# Substitutions in a minibinder against an actinomycete repeat protein

The binder covered a largely helical surface of a tetratricopeptide repeat protein from Actinomycetes, where nonpolar and aromatic side chains lay among polar and charged ones. All structures and effects on binding here were a model's predictions, not measurements.

Target sequence: MAERRTDPARFHSARAETTGNTLMTTPSTDPDPTMEAIGRAVAEGHAGDTAAARRELLALWSAIGPTGDPLHRCSLAHYLADLYEDPAQALAWDIRALDAADALTDHRVQEHHATLQIAAFYPSLHLNLADDYRRLGSFTAATHHLTAARTHAPTLPNDAYGTMLRTALDQIAEAIAHQDTTKRPTSPGPTT

Starting binder: NWELLWDLLFLALALKVSIEENSKSKSSIEKAKKKLLKKFEEFGKEFGFSEEEKEEIREFILR

Predicted structure:
């Protein structure tokens, strides 16, 4: 067949930036292809195709099943929660993300660095639960998770991630104190 | 875009954990972190991150 007619320009243009894949679709240089697929779906959602991102993440969740790698399950559930406007659905996914993080903690590799990095998941996971419960009007549950997030937060370094998280915790605390159930941005920002 | 930065930092955390679980040596971990940083630098150019945001992601990945 005359595949030469499909020609070198096809591969030439596709390699202009990284010699392979472009954009959010990173090259397959990571030994964890499931995490790479998760990252690709997250990038698609931020590029505007939320329905495709949700569909892909759900397919991965279903494929790895309840005995799948807890790191993958935590990541999938965390991002799936962000793709639902309904706080009851977001809550269900954020509960699954926290459960997966606990399973990850129980089955973790013995390397000290991996253990410390896994601990860094907990403040954000509890923050998301606090926000979900707040939007549902469950302020007692929201306060419990806010407290849990604040208990874990000192394990974070004084870096941008820790600063963003502490800012978000303060914003959610204020919303809970005012019994404000309105949807807020899913991430902290310099707004307001 | 703070929502994007937040999602990327969580993703970077998950990928750092994966690297440490799948790597057999300190050298392999450092090589994988370097590749991860290169991927995130390309991602940052695509979405127009500020220099401050890029540096924060870099420090997070390398820690």
């Amino acid at each position: 067949m005359a595949e030469r007619r499909t020609d070198p320009a096809r591969f030439h243009s596709a390699r202009a930036e990284t010699t392979g894949n472009t954009l959010m679709t990173t090259p397959s240089t990571d030994p964890d292809p499931t995490m790479e697929a998760i990252g690709r779906a997250v990038a698609e959602g931020h590029a505007g195709d939320t329905a495709a991102a949700r569909r892909e993440l759900l397919a991965l969740w279903s494929a790895i099943g309840p005995t799948g790698d807890p790191l993958h399950r935590c990541s999938l559930a965390h991002y799936l929660a962000d793709l639902y406007e309904d706080p009851a659905q977001a809550l269900a996914w954020d509960i699954r993300a926290l459960d997966a993080a606990d399973a990850l903690t129980d089955h973790r590799v013995q390397e000290h660095h991996a253990t410390l990095q896994i601990a860094a998941f907990y403040p954000s996971l509890h923050l998301n639960l606090a926000d979900d419960y707040r939007r549902l009007g469950s302020f007692t549950a929201a306060t419990h998770h806010l407290t849990a997030a604040r208990t874990h937060a000192p394990t974070l370094p004084n870096d941008a991630y820790g600063t963003m998280l502490r800012t978000a915790l303060d914003q959610i605390a204020e919303a809970i104190a005012h019994q404000d159930t309105t949807k807020r941005p899913t991430s902290p920002g310099p707004t307001t | 875009n703070w929502e994007l930065l937040w999602d990327l930092l969580f993703l970077a955390l998950a990928l750092k954990v994966s690297i440490e679980e799948n790597s057999k040596s300190k050298s392999s971990i450092e090589k994988a972190k370097k590749k991860l940083l290169k991927k995130f630098e390309e991602f940052g150019k695509e979405f127009g991150f500020s220099e401050e945001e890029k540096e924060e992601i870099r420090e997070f990945i390398l820690r």

The 63-residue binder had three helices, the first supplying most contacts. Each candidate was made from, and compared with, the reference, meaning the best design up to that point.

## Along the first helix

The first candidate had isoleucine in place of Leu15, which lay against target Met35. With this substitution, predicted binding held steady. Isoleucine met the same methionine, suggesting that either nonpolar shape served. The starting design remained the reference.

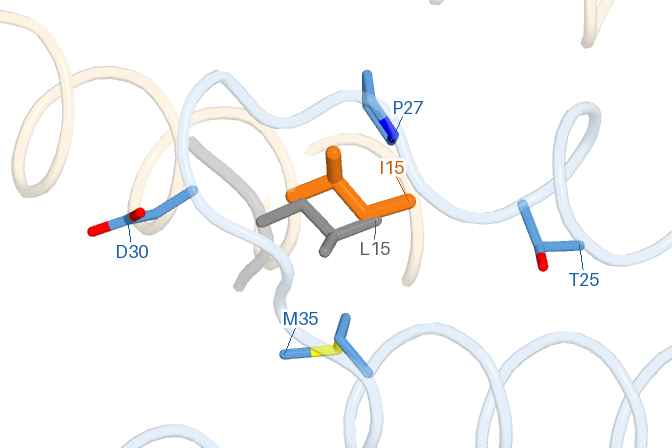
Isoleucine (orange) in place of Leu15 (gray), with target residues (blue) including Met35. Only one of the repeated predictions is pictured each time, with dashes for its possible hydrogen bonds; the discussion ignores those that don't recur across predictions.

Next came serine in place of Asp7, which hydrogen-bonded to target His46, touched Val42 and Tyr79, and sat near the like-charged Asp82. The modelled grip was about as tight as before. Serine kept the His46 bond and a backbone hydrogen bond with Tyr79; lost packing may have offset relief from repulsion. Asp7 stayed.

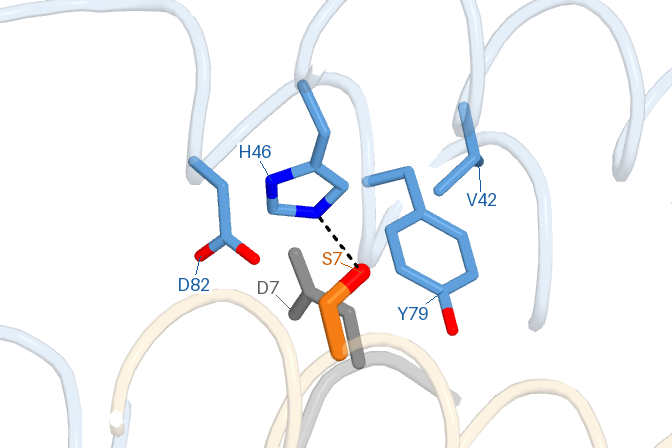
Serine in place of Asp7, with target Val42, His46, Tyr79 and Asp82.

Tyrosine was tried in place of Glu20, a hydrogen-bond partner of target Gln117. Predicted recognition deteriorated. The model found no reliable placement for the binder, so poor accommodation of the ring was only a guess. Glu20 stayed.

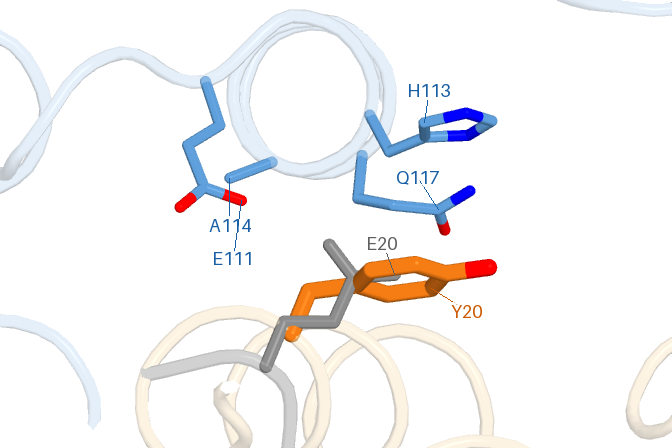
Tyrosine in place of Glu20, with target His113, Ala114 and Gln117.

One candidate combined arginine in place of Leu11 with tyrosine in place of Glu46. Leu11 rested on target Gly39 and shared a backbone hydrogen bond with Tyr79; Glu46 had no regular partner. The pair was predicted to be highly detrimental and was dropped. No dependable pose emerged. A long, charged side chain may have fitted badly against Gly39, but the substitutions could not be judged separately.

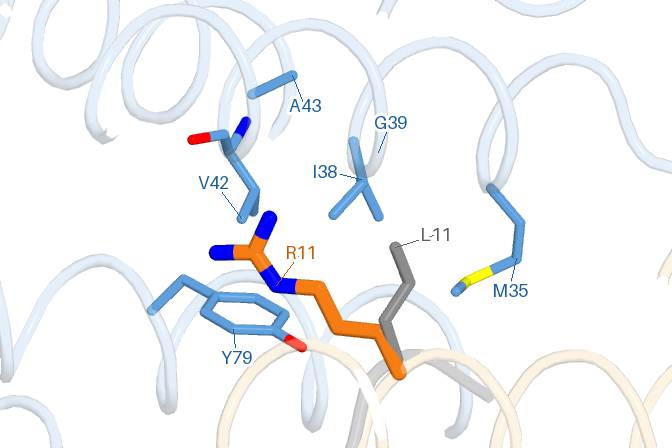
Arginine in place of Leu11, overlaid on the earlier pose, with target Met35, Gly39 and Tyr79.

## The ends of the first helix and the adjoining loop

Arginine in place of Glu21 came with aspartate in place of Glu53. Glu21 formed a salt bridge with target Arg108 but lay close to the negative Asp69; Glu53 made no lasting contact. With both substitutions, predicted binding improved, and this became the reference. Arg21 paired with target Asp69 and leaned on Leu71, while Asp53 found no partner. Turning repulsion into attraction was a plausible reason, though this candidate alone could not assign credit.

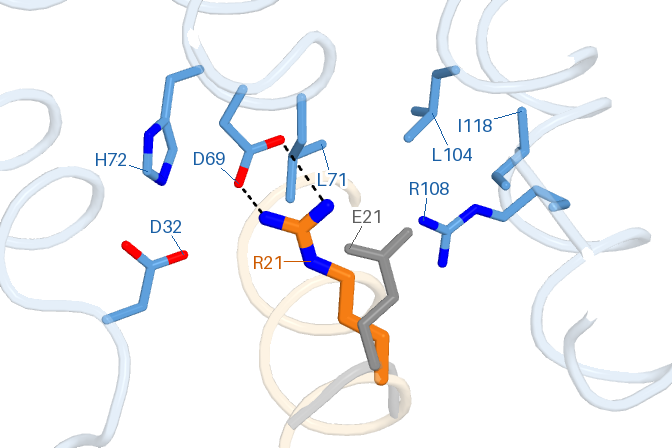
Arginine in place of Glu21, with target Asp69, Leu71 and Arg108.

Tryptophan in place of Leu4, which touched target His46, was paired with methionine in place of Leu9, which touched Ala160 and Tyr161. The computed grip was neither clearly tighter nor looser. Trp4 still met His46 and Met9 still met Tyr161, so the larger or longer side chains apparently added little. Neither was kept.

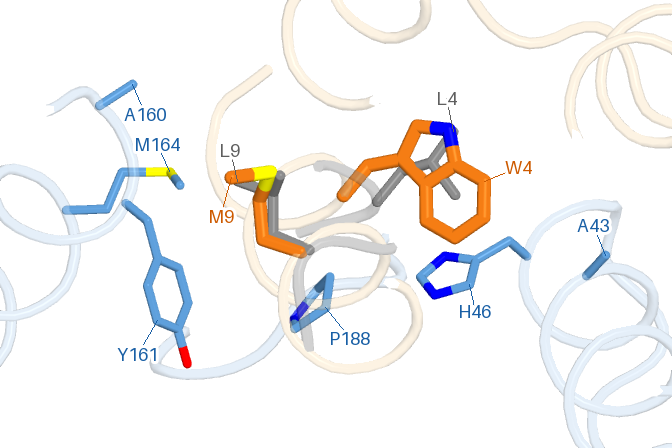
Tryptophan and methionine in place of Leu4 and Leu9, with target His46, Ala160 and Tyr161.

Tyrosine was put in place of Ser23, a loop residue with no persistent target contact. Recognition was predicted to improve, making this the new reference. The ring settled against target Pro31. Aromatic rings often pack well on proline, although a larger side chain might also have helped by shaping the loop.

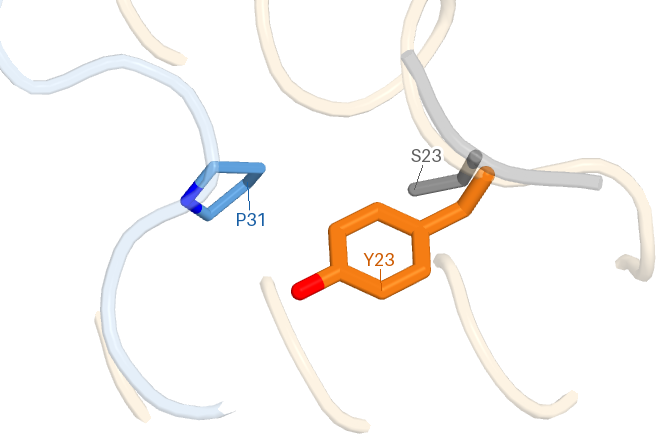
Tyrosine in place of Ser23, with target Pro31.

Methionine in place of Leu5 altered a side chain resting on target Met164. It was likely neutral for predicted binding. The contact persisted, presumably because both residues offered similar nonpolar surface. Leu5 was retained.

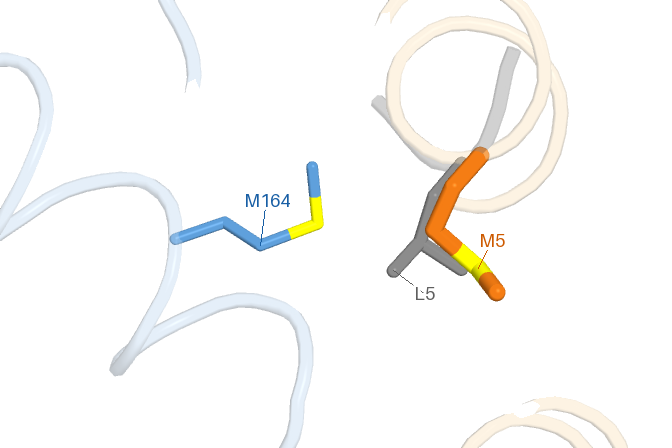
Methionine in place of Leu5, with target Met164.

Histidine in place of Asn1, which had no regular partner, accompanied methionine in place of Tyr23, the residue against target Pro31. With these substitutions, modelled binding held steady. Neither new residue kept up a target contact, which cast doubt on Pro31 packing as the whole explanation for tyrosine's benefit. The reference stood.

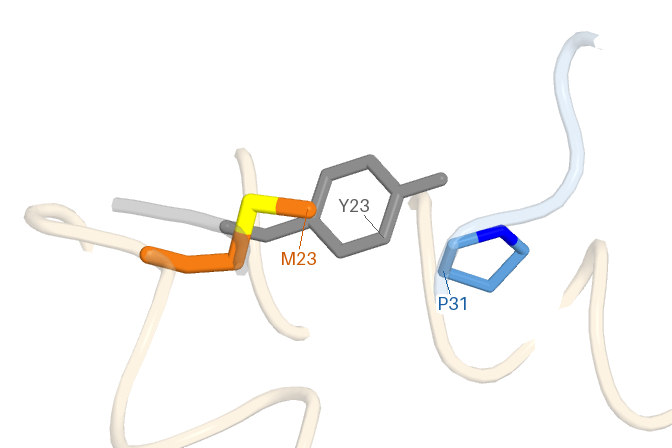
Methionine in place of Tyr23, with target Pro31.

## The face of the first helix

Serine in place of Trp6 was combined with phenylalanine in place of Leu11. Trp6 lay against target Ser124, Leu127, Met164 and Leu165, and Leu11 against Gly39 and Tyr79. The predicted grip was looser, and the pair was discarded. Ser6 only grazed target Tyr161 and Met164, while Phe11 met Met35, Ile38 and Gly39 but left Tyr79. Lost nonpolar packing at position 6, extra bulk at 11, or both could have been responsible.

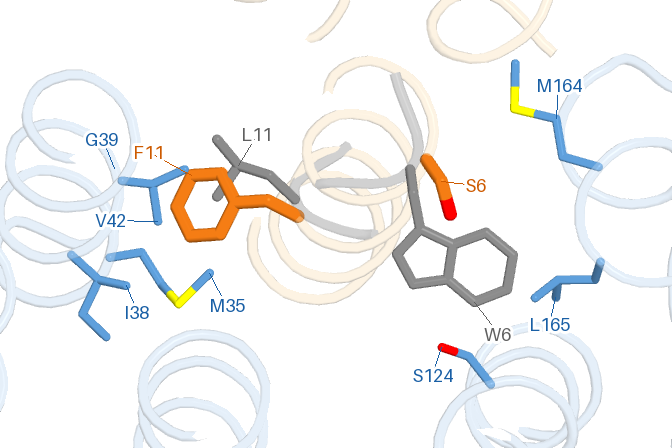
Serine and phenylalanine in place of Trp6 and Leu11, with target Met35, Gly39, Met164 and Leu165.

Phenylalanine was then tried in place of Trp6, over that same patch around target Met164. Predicted recognition continued essentially unaltered. The smaller ring gave up Ser124 and Leu127 but held Met164 and Leu165, suggesting that these nonpolar contacts mattered more. Trp6 stayed.

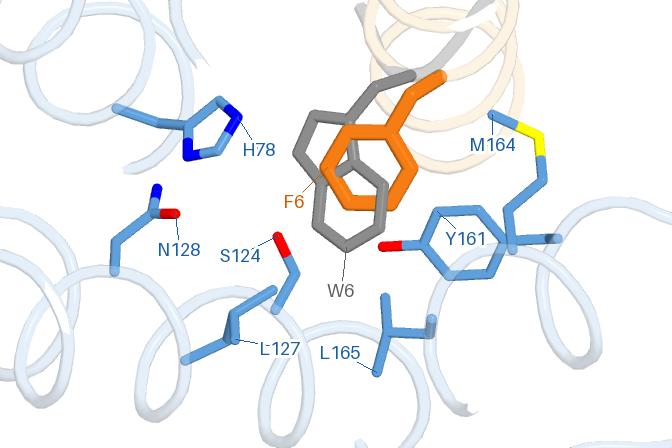
Phenylalanine in place of Trp6, with target Ser124, Leu127, Met164 and Leu165.

Serine in place of Lys16 shortened a side chain that touched target Gln117. This was predicted to be detrimental, and Lys16 stayed. Serine made no lasting contact. Yet the Gln117 contact had also vanished in neutral candidates, so serine's weaker tendency to form a helix may have contributed.

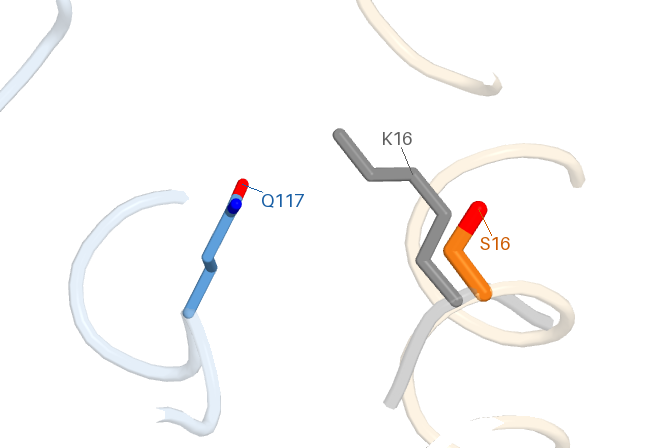
Serine in place of Lys16, with target Gln117.

Another candidate carried arginine in place of Trp6 and glycine in place of Lys16, changing the residues against target Met164 and Gln117. With the pair, computed binding weakened. Arg6 hydrogen-bonded to target Ser124 and Asn128 and touched Leu165 but left Met164; Gly16 scarcely reached Gln117. A charge on a nonpolar patch and a helix-loosening glycine were both plausible costs. Neither was adopted.

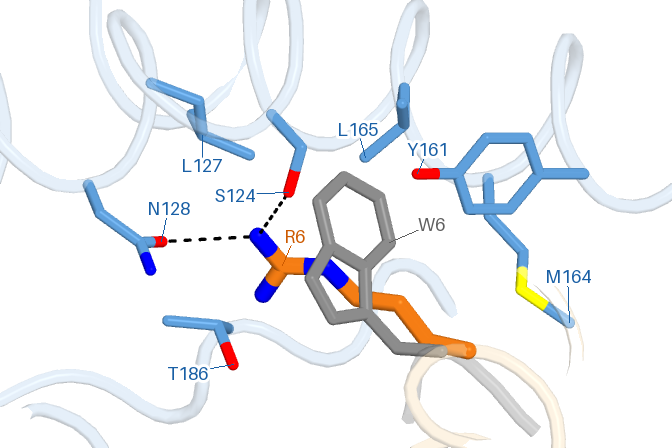
Arginine in place of Trp6, with target Ser124, Asn128, Met164 and Leu165.

## The rim of the interface

Valine in place of Glu56 changed a third-helix residue resting on target Ala160. The expected grip was much as before. Valine touched the same alanine, implying that this contact did not need a charge. Glu56 stayed.

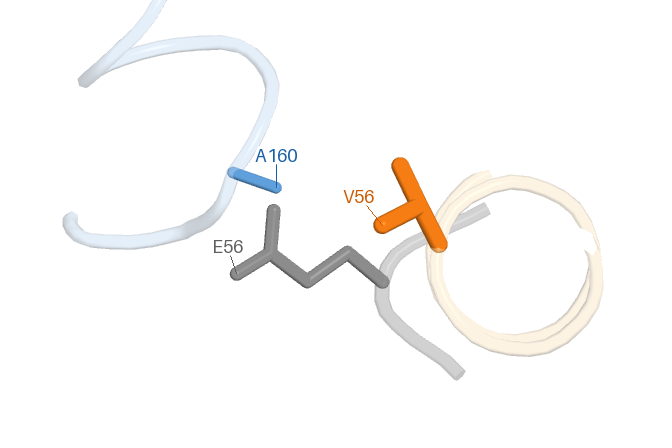
Valine in place of Glu56, with target Ala160.

Glutamate was put back in place of Arg21, which paired with target Asp69 and touched Leu71. Predicted recognition deteriorated sharply, and Arg21 stayed. Glu21 regained its salt bridge with target Arg108, apparently a poor exchange for those contacts. Because binder Asp53 was still present, this candidate isolated position 21 and supported arginine as the source of the earlier gain.

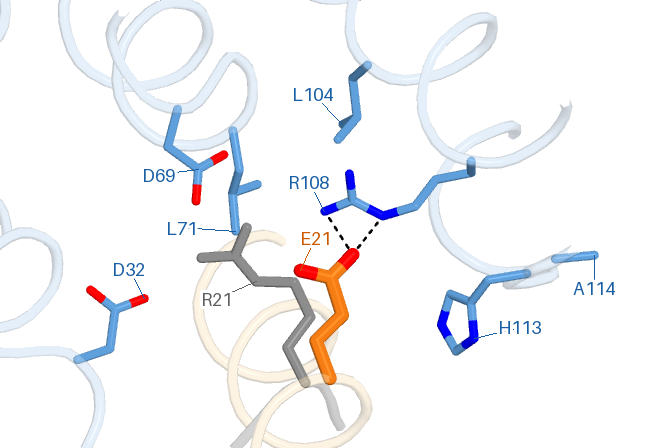
Glutamate in place of Arg21, with target Asp69, Leu71 and Arg108.

## Around target Gly39 and the second helix

Aspartate was tried in place of Leu11, which packed against target Gly39 and Tyr79. It was predicted to be strongly detrimental and was dropped. The binder could not be placed with any certainty. Burying a charge on this uncharged surface was probably costly, consistent with the earlier candidate carrying arginine here.

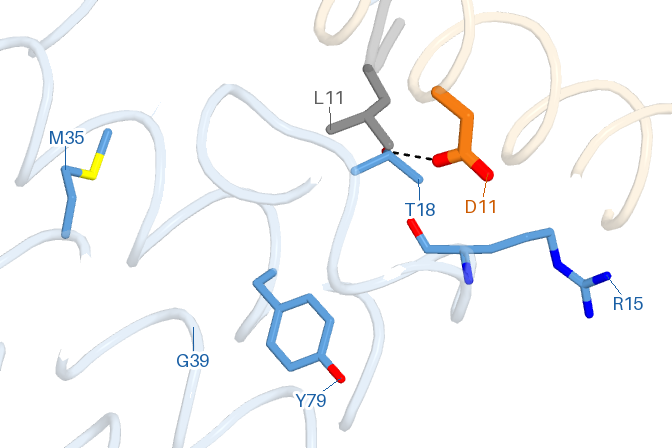
Aspartate in place of Leu11, with target Met35, Gly39 and Tyr79.

Valine in place of Leu11 offered a smaller side chain to the same target residues, Gly39 and Tyr79. With valine, predicted binding held steady. It touched target Met35 and Gly39 and lost Tyr79, suggesting that compact nonpolar character mattered more than exact shape. Leu11 stayed.

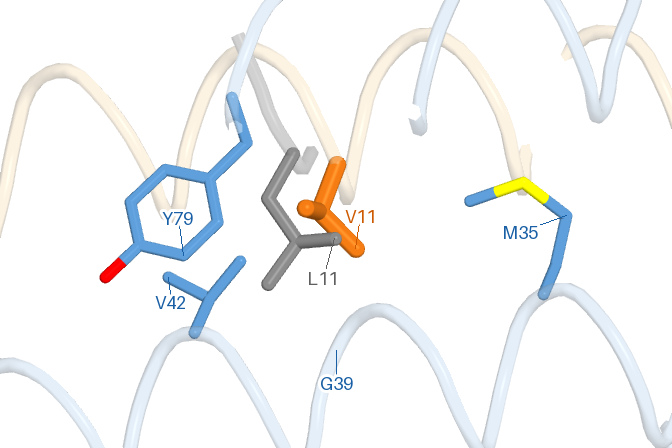
Valine in place of Leu11, with target Met35, Gly39 and Tyr79.

Glutamate was put in place of Lys38, a second-helix residue without a regular target partner. The modelled grip was tighter, and this became the reference. Glu38 made no lasting contact either. Elsewhere, binder Glu46 gained a salt bridge with target Arg40, but that had appeared in neutral candidates too, so the contacts did not explain the gain.

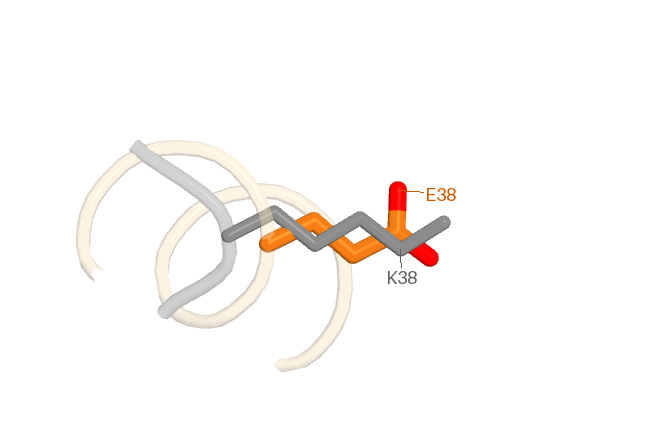
Glutamate in place of Lys38, with the old binder overlaid on the new pose and no target residue near enough to draw.

## What this surface favored

That last candidate was the best overall, carrying Arg21, Tyr23, Glu38 and Asp53. It was predicted to bind far better than the starting design, with a confidently modelled interface.

Final binder: NWELLWDLLFLALALKVSIERNYKSKSSIEKAKKKLLEKFEEFGKEFGFSEEDKEEIREFILR

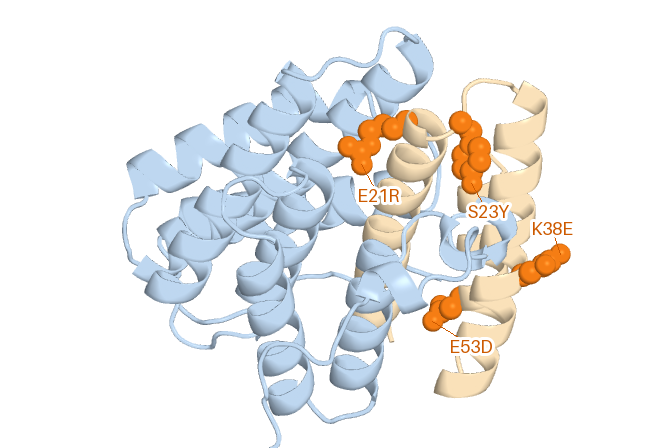
The final complex, with the target pale blue, the binder pale orange and the substituted side chains as orange spheres.

The predictions favored a nonpolar first-helix face: tryptophan or phenylalanine at binder position 6 against target Met164 and Leu165, and leucine or valine at 11 against Gly39. Binder Trp2, Phe10, Leu13 and Val17 also carried the interface, the last three around target Phe121, but were never varied. Positions 5 and 15 accepted similar nonpolar residues, and 7 accepted aspartate or serine beside target His46.

Toward the edge, the predictions favored arginine at 21 facing target Asp69, glutamate at 20 beside Gln117, and lysine at 16. They also preferred tyrosine over serine at 23, where its final contact was target Pro27, and glutamate at 38, both for uncertain reasons. They argued against aspartate at 11, glutamate at 21, tyrosine at 20 and serine at 16. Serine or arginine at 6, arginine or phenylalanine at 11, glycine at 16 and tyrosine at 46 were also suspect, though seen only in pairs.